# Designing a minibinder against a Hymenobacter STAS/SEC14 domain protein

The target is a STAS/SEC14 domain-containing protein from Hymenobacter, and the sequence used here may be just one domain of it.

Target sequence: MAAAYFLHNADLLILENQAGKVVYHSAGYVRLDWYSTPASDAEVQRLYEAASEALLQYGVTGILTDHRDMRPLSADLQHWLVSTWTQQAVQDCGYQRAAVVQSFNVFSRLAAAQVVMQLGRLPLTVKYFDNEAEAESWLLEE

Starting binder, 65 residues: MSEAEREAREVIRADLIALRRQLGGRLDRKEFKEYFEKGVDDWGFTPLFRRLALEELEKFLERWN

Modelled complex:
Amino acid sequence: MAAAYFLHNADLLILENQAGKVVYHSAGYVRLDWYSTPASDAEVQRLYEAASEALLQYGVTGILTDHRDMRPLSADLQHWLVSTWTQQAVQDCGYQRAAVVQSFNVFSRLAAAQVVMQLGRLPLTVKYFDNEAEAESWLLEE
Amino acid sequence: MSEAEREAREVIRADLIALRRQLGGRLDRKEFKEYFEKGVDDWGFTPLFRRLALEELEKFLERWN
């Protein structure tokens, strides 16, 4: 489906797999869009890694993560996010802001809150939004 | 109690209210309890967060009517 990342908008698709896609948005942030398709832990992990690498490559600090269709993360992935990926993304890739576009599924929202609760004292700001426009506006503020 | 734990409880309380509204009265108290417990188990929460969620569930069910 080509329409989702119109080339005339200068967005760049970085990686797509069964779990979702990573897009560099021309306004100056990274998108992490999740699919409802079953995917392996390795595929999920690859998307997170591609997202943080894109922050570094493009010199941007924000990720918009669209949880509306996101499947549950395994316990191993949640641990990896808390103990490894998020730490490295903040320390090595310049990650500063996470804008979460919330699912209508209350359990998905609780799962996200659980991960955030475990992150603790990182210099990472996480905010939740009901729509993409507000999430984007926040990521573009100074 | 930590500030993060307090915030987590507030999120859980809000989501219990939202879930009940989403279900539109289709489940009685016992069925709602079972539905939420199954969802908590299916989504793989940590032991701490699971305990918080179930504690808030019990408080919510005490005020069901």
């Amino acid at each position: 489906m080509a329409a989702a990342y119109f080339l005339h908008n200068a967005d760049l698709l970085i990686l797509e797999n069964q779990a979702g896609k990573v897009v560099y948005h021309s306004a100056g942030y990274v998108r992490l869009d999740w699919y409802s398709t079953p995917a392996s832990d390795a595929e999920v992990q690859r998307l997170y890694e591609a997202a943080s690498e894109a922050l570094l490559q493009y010199g941007v600090t924000g990720i918009l993560t669209d949880h509306r269709d996101m499947r549950p993360l395994s316990a191993d992935l949640q641990h990896w996010l808390v103990s490894t990926w998020t730490q490295q993304a903040v320390q090595d890739c310049g990650y500063q802001r996470a804008a979460v576009v919330q699912s209508f599924n209350v359990f998905s929202r609780l799962a996200a809150a659980q991960v955030v609760m475990q992150l603790g004292r990182l210099p990472l700001t996480v905010k939740y939004f009901d729509n993409e426009a507000e999430a984007e506006s926040w990521l573009l503020e100074e | 109690m930590s500030e993060a734990e307090r915030e987590a409880r507030e999120v859980i309380r809000a989501d219990l209210i939202a879930l009940r509204r989403q279900l539109g009265g289709r489940l009685d108290r016992k069925e709602f309890k079972e539905y939420f417990e199954k969802g908590v188990d299916d989504w793989g929460f940590t032991p701490l967060f699971r305990r918080l969620a179930l504690e808030e569930l019990e408080k919510f069910l005490e005020r069901w009517n």

The site centres on a target helix running from Val106 to Gln118. It displays hydrophobic side chains, including Phe107, Leu110 and Met117, beside the charged Arg109 and polar Gln114. Nearby, the target contributes loop residues Gln102, Phe104 and Asn105 and the strand residue Tyr128. The binder meets this surface with three helices and a loop.

All structures and binding effects here are computed by a model, and none is measured. Each candidate carries one mutation made on the template, meaning the best binder so far.

## 1. p.Ala18Ser

If I had to sum up the prediction for p.Ala18Ser in a word, it'd be neutral. Ala18, in the binder's first helix, only grazes target Val106 and Arg109. Serine adds a hydroxyl that hydrogen bonds to that arginine, but a bond at the margin of an interface may merely replace one to water. The template keeps alanine.

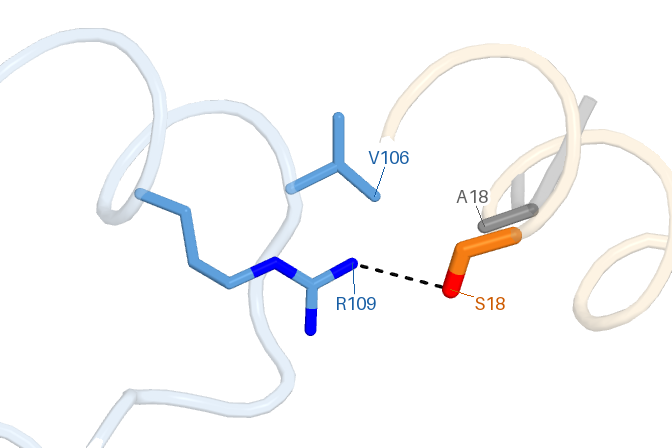
Close-up of p.Ala18Ser, with the old side chain in gray, the new one in orange and target Val106 and Arg109 in blue. These views use one predicted model apiece and draw its polar contacts as dashes; the text counts only contacts that most of the models share.

## 2. p.Trp43Tyr

According to the prediction, the p.Trp43Tyr variant binds the target better than the template. In the binder's second helix, Trp43 lies against target Pro72, Phe107, Ser108 and Ala111. Tyrosine retains only Phe107, while elsewhere binder Val11 gains contact with target Tyr128. Perhaps the smaller ring lets the whole binder settle more comfortably. This candidate becomes the template.

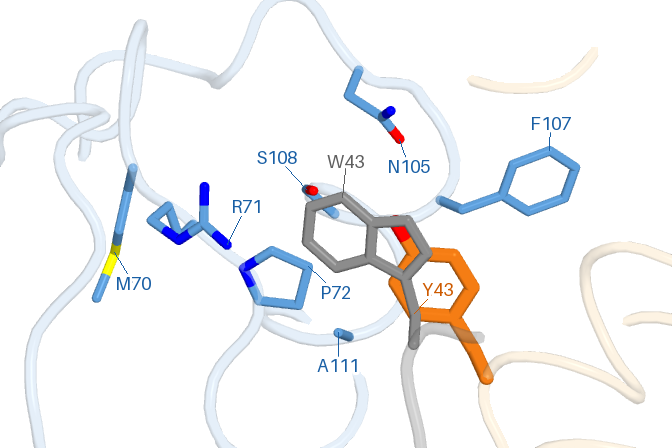
Close-up of p.Trp43Tyr among target residues including Pro72, Phe107, Ser108 and Ala111.

## 3. p.Val11Tyr

With p.Val11Tyr in place, predicted binding to the target is weaker than for the template. Val11, in the binder's first helix, rests on target Ala113 and Tyr128. Tyrosine keeps both, reaches target Arg109 and hydrogen bonds to target Gln102. These contacts look favorable and do not explain the loss. The template is unchanged.

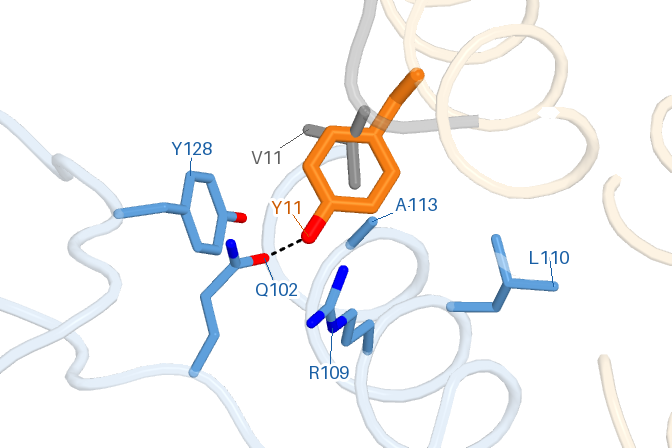
Close-up of p.Val11Tyr with target Gln102, Arg109, Leu110, Ala113 and Tyr128.

## 4. p.Asp15Pro

So, the p.Asp15Pro variant versus the template: the variant is predicted to bind more weakly. Binder Asp15 sits against target Val106, Arg109 and Leu110 and forms a salt bridge with the arginine. Proline keeps only Leu110, and binder Val11 and Leu52 lose touch with target Tyr128 and Met117, respectively. Lacking a backbone NH, proline may distort the first helix as well as removing a polar partner. The mutation is dropped.

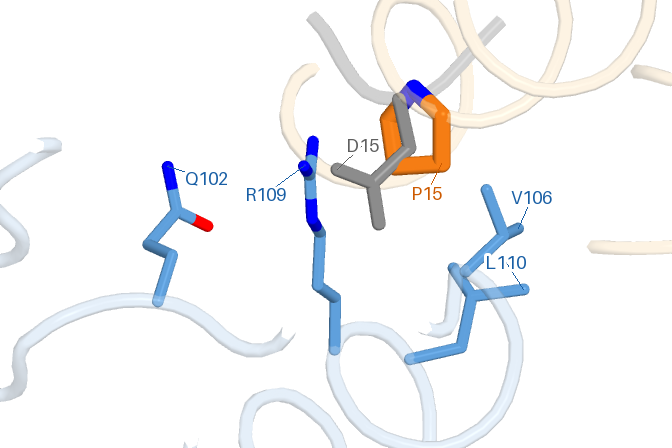
Close-up of p.Asp15Pro with target Gln102, Val106, Arg109 and Leu110.

## 5. p.Phe49Ala

For p.Phe49Ala, the model expects binding to fall sharply. Phe49, in the binder's third helix, spreads its ring across target Leu110, Ala113, Gln114 and Met117. With alanine, the binder can no longer be placed reliably on the target. A methyl group probably leaves a large gap in the hydrophobic centre of the interface, and the template keeps phenylalanine.

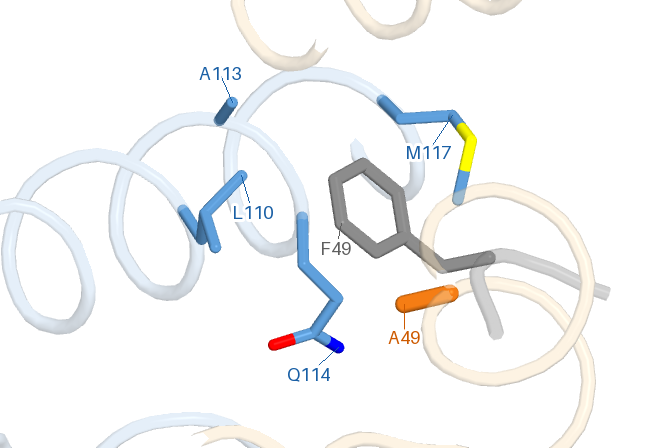
Close-up of p.Phe49Ala with target Leu110, Ala113, Gln114 and Met117.

## 6. p.Ala18Met

In a word, the predicted effect of p.Ala18Met is neutral. Binder Ala18 scarcely reaches target Arg109, whereas the longer methionine lies against both Val106 and Arg109 of the target. As with serine, added contact brings no clear benefit, which suggests that this position is peripheral. Alanine stays.

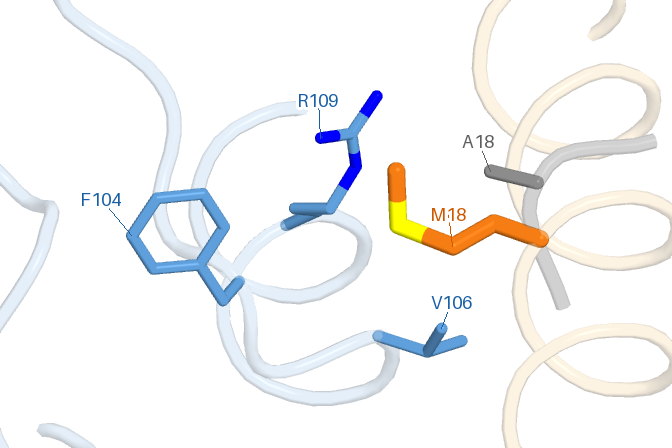
Close-up of p.Ala18Met with target Phe104, Val106 and Arg109.

## 7. p.Gln22Val

According to the prediction, the p.Gln22Val variant binds the target far worse than the template. Gln22 extends from the binder's first helix to hydrogen bond with the backbone of target Phe104. Valine is short and nonpolar and makes no lasting contact with the target. The size of the loss suggests that the bond anchors this end of the helix, though valine's low helix propensity may also contribute. Glutamine is retained.

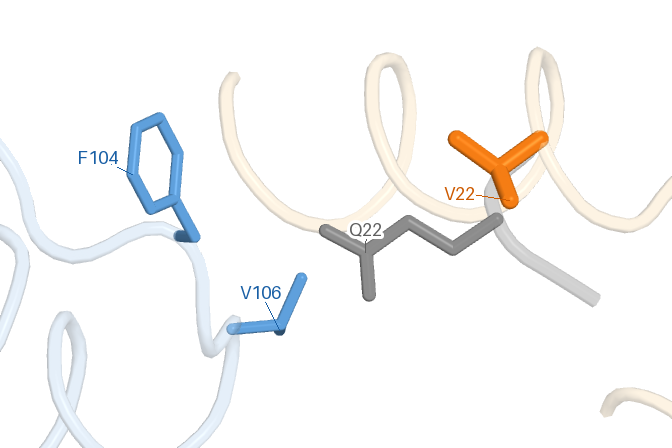
Close-up of p.Gln22Val with target Phe104 and Val106.

## 8. p.Phe49Val

With p.Phe49Val in place, computed binding is much weaker than for the template. The binder's phenylalanine covers target Leu110, Ala113, Gln114 and Met117, but the valine variant yields no trustworthy bound structure. Hydrophobicity alone seems insufficient, presumably because a short, branched side chain cannot span this patch. The template stands.

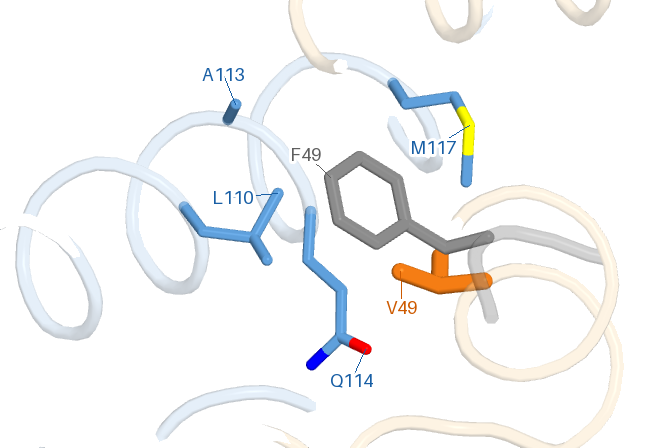
Close-up of p.Phe49Val with target Leu110, Ala113, Gln114 and Met117.

## 9. p.Ile12Leu

So, p.Ile12Leu versus the template: the variant is expected to bind far more weakly. Either side chain in the binder's first helix touches target Leu110, and the contact lost is elsewhere, between binder Val11 and target Tyr128. That hardly explains so large a drop. Moving the side chain's branch point might disturb how the binder's helices fit together. Isoleucine stays.

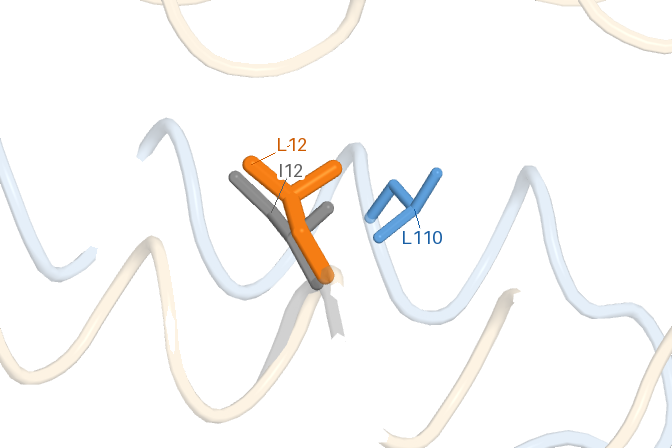
Close-up of p.Ile12Leu with target Leu110.

## 10. p.Tyr35Val

For p.Tyr35Val, the model expects binding to fall. Tyr35, in the binder's second helix, presses against target Phe107, which valine only brushes. An aromatic ring offers a broad face to another ring, so the smaller residue probably leaves that phenylalanine less well covered. The mutation is not kept.

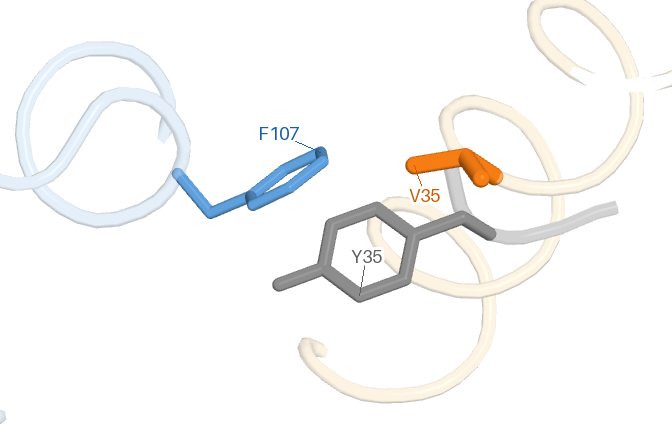
Close-up of p.Tyr35Val with target Phe107.

## 11. p.Phe49Met

If I had to sum up the prediction for p.Phe49Met, it'd be much worse. Methionine is closer in size to the binder's phenylalanine than alanine or valine, yet the model again finds no dependable way to seat the binder. Taken together, these substitutions suggest that target Leu110, Ala113, Gln114 and Met117 favor a flat, rigid ring. Phenylalanine remains in the template.

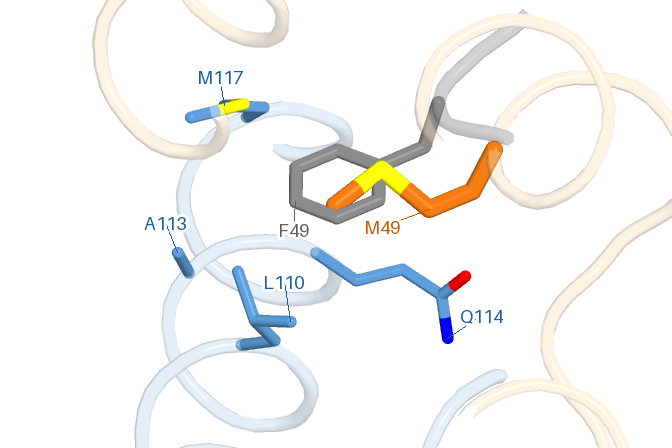
Close-up of p.Phe49Met with target Leu110, Ala113, Gln114 and Met117.

## 12. p.Gly39Ile

According to the prediction, the p.Gly39Ile variant binds far worse than the template. Gly39, in the binder's second helix, makes only glancing contact with target Phe107. With isoleucine the bound arrangement becomes uncertain, so there are no new contacts to interpret. Bulk that branches right beside the backbone may crowd the target's ring or the binder's own side chains. The template keeps glycine.

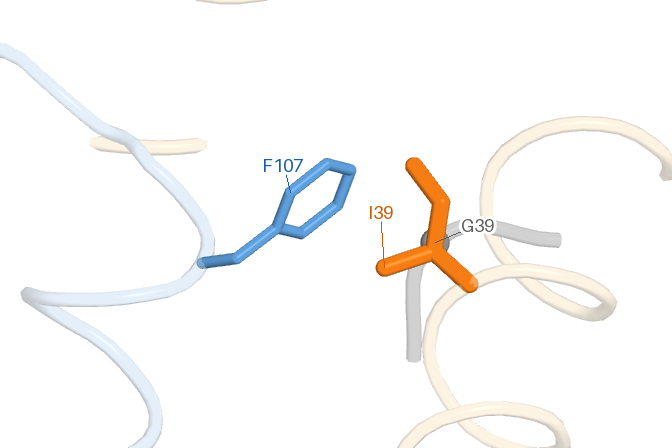
Close-up of p.Gly39Ile with target Phe107.

## 13. p.Tyr43Phe

With p.Tyr43Phe in place, predicted binding is about the same as for the template. Binder Tyr43 leans on target Phe107, and phenylalanine preserves this while also touching target Pro72. The hydroxyl therefore looks dispensable here, and the earlier gain over tryptophan more likely reflects ring size. Tyrosine is carried forward.

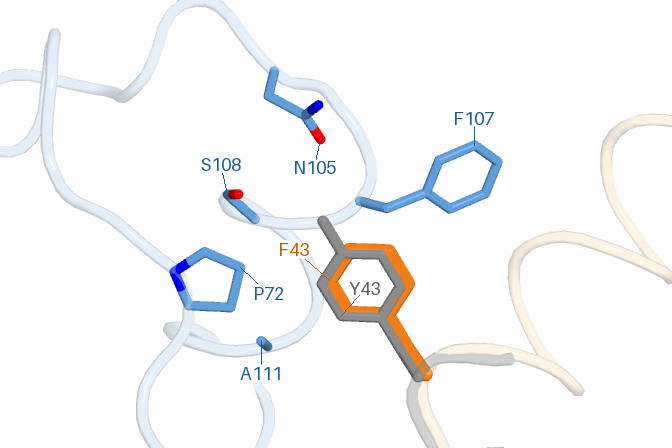
Close-up of p.Tyr43Phe with target Pro72, Asn105, Phe107, Ser108 and Ala111.

## 14. p.Asp15Asn

So, the p.Asp15Asn variant versus the template: the variant is predicted to bind tighter. Asparagine has nearly the shape of the binder's aspartate and keeps its contacts with target Val106, Arg109 and Leu110. The salt bridge to the arginine becomes a hydrogen bond.

Why might giving up a charge help? Stripping water from a carboxylate is costly, so next to hydrophobic residues a neutral amide may engage the arginine more cheaply. This candidate becomes the template, carrying Asn15 and Tyr43.

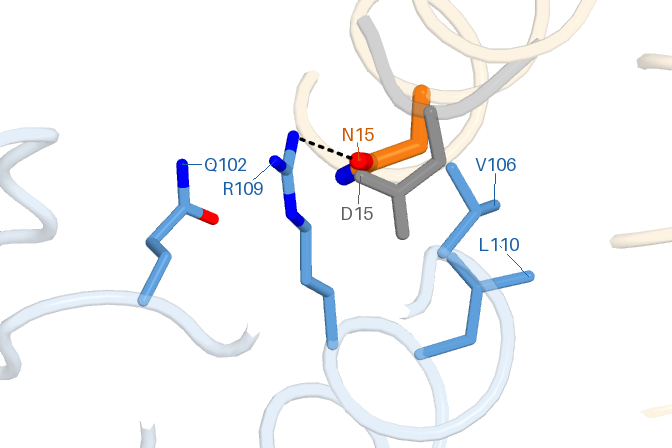
Close-up of p.Asp15Asn with target Gln102, Val106, Arg109 and Leu110.

## 15. p.Leu52Asn

For p.Leu52Asn, the model expects binding to fall steeply. Leu52, in the binder's third helix, nestles against target Met117. Asparagine has no stable hold on the target, and binder Phe49 also loses that methionine. A new contact between binder Tyr43 and target Pro72 does not compensate. The methionine appears to need nonpolar cover, and leucine stays.

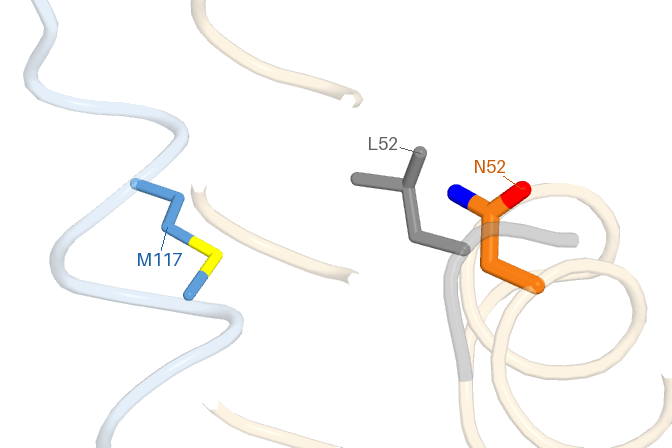
Close-up of p.Leu52Asn with target Met117.

## 16. p.Phe45His

My one-word summary of the prediction for p.Phe45His is worse. From a binder loop, Phe45 meets target Leu110, Ala111 and Gln114, and histidine meets the same residues. Nearby, binder Tyr43 gains contact with target Pro72, and its hydrogen bond to target Ser108, present in the current template, gives way to simple packing. The smaller, more polar ring probably suits this largely hydrophobic patch less well. The mutation is dropped.

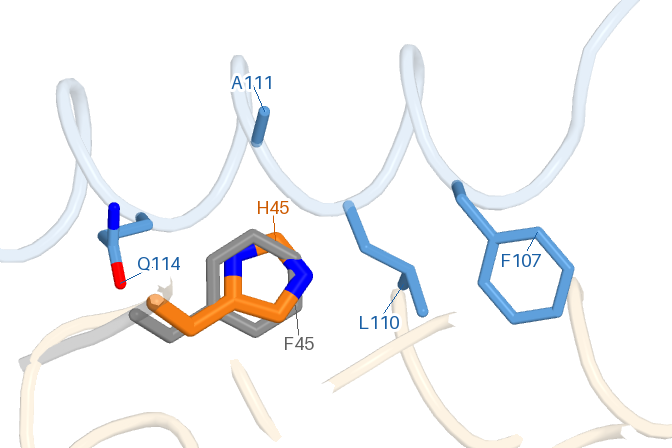
Close-up of p.Phe45His with target Phe107, Leu110, Ala111 and Gln114.

## 17. p.Val11Tyr

According to the prediction, the p.Val11Tyr variant binds the target better than the current template. Where binder Val11 touches target Ala113 and Tyr128, tyrosine adds target Arg109 and Leu110 and a hydrogen bond to target Gln102. Meanwhile, binder Ile12 loses target Leu110, and binder Asn15 loses target Val106 and Leu110.

The same mutation is unfavorable in candidate 3, and the two backgrounds differ only by p.Asp15Asn. Binder positions 11 and 15 lie one helical turn apart, so the ring may be easier to accommodate beside a neutral amide than beside a salt-bridged carboxylate. Tyr11 joins Asn15 and Tyr43 in the template.

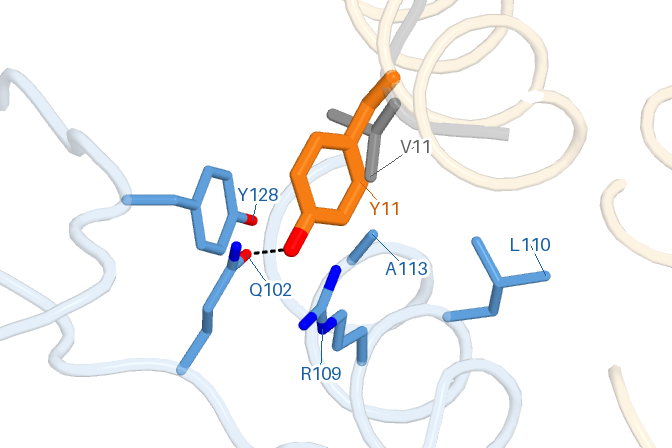
Close-up of p.Val11Tyr with target Gln102, Arg109, Leu110, Ala113 and Tyr128.

## 18. p.Gly39Glu

With p.Gly39Glu in place, modelled binding is about the same as for the template. Glutamate lies against target Phe107, which the binder's glycine hardly reaches. Binder Leu19 also gains that ring, while binder Tyr11 loses target Leu110. There seems to be room for a side chain here, so isoleucine's problem may be its branching, although it was tested on an earlier template. Glycine stays.

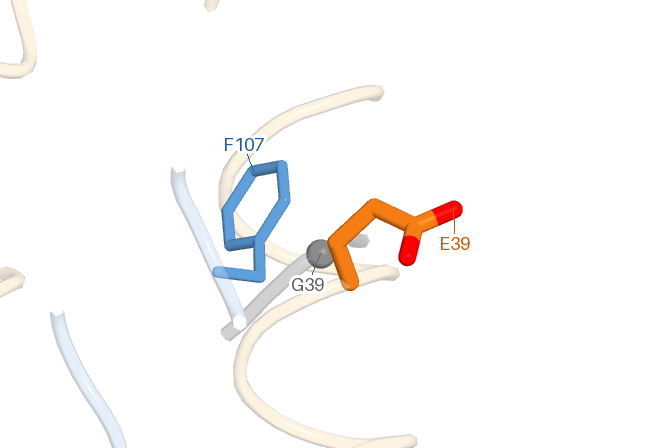
Close-up of p.Gly39Glu with target Phe107.

## 19. p.Gly39Arg

So, the p.Gly39Arg variant versus the template: they are predicted to bind about equally. Arginine turns glycine's faint contact with target Phe107 into packing, and binder Leu19 again joins in. Binder Tyr11 loses target Leu110, and binder Tyr43 loses its hydrogen bond to target Ser108. Opposite charges fare alike, suggesting that charge matters little at this position. The template is unchanged.

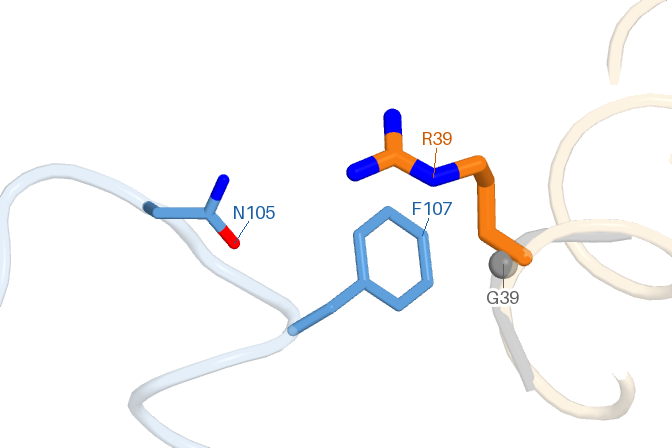
Close-up of p.Gly39Arg with target Asn105 and Phe107.

## What this target wants from a binder

The best design is candidate 17, which combines p.Val11Tyr, p.Asp15Asn and p.Trp43Tyr. It is predicted to bind far better than the starting binder, and its interface is modelled with confidence.

Final sequence: MSEAEREAREYIRANLIALRRQLGGRLDRKEFKEYFEKGVDDYGFTPLFRRLALEELEKFLERWN

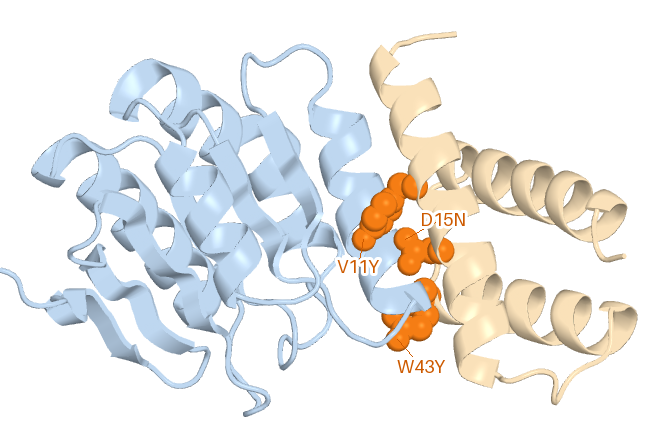
The whole final complex, with the target in pale blue, the binder in pale orange and the side chains that differ from the start as orange spheres.

The predictions favor well-fitted hydrophobic cover for the target helix. That means phenylalanine at binder positions 45 and 49 over target Leu110 and Gln114, and leucine at binder position 52 against target Met117. Target Phe107 sits among the binder's aromatic Tyr35, Phe36 and Tyr43. Position 36 is untested, while position 43 does better with a single ring than with tryptophan.

Around this core, the predictions favor neutral hydrogen-bonding groups: binder Gln22 for the backbone of target Phe104, binder Asn15 for target Arg109, and binder Tyr11 for target Gln102. The tyrosine helps with asparagine beside it and hurts with aspartate, so those positions are best chosen together.

In the binder, the predictions argue against proline at 15, valine at 22 or 35, isoleucine at 39, polar replacements at 45 or 52, and loss of the ring at 49. Even exchanging Ile12 for leucine is costly. Extra contacts from binder positions 18 and 39 bring no clear predicted gain, so fit at the core and suitable polar partners appear to matter more than simply touching more of the target.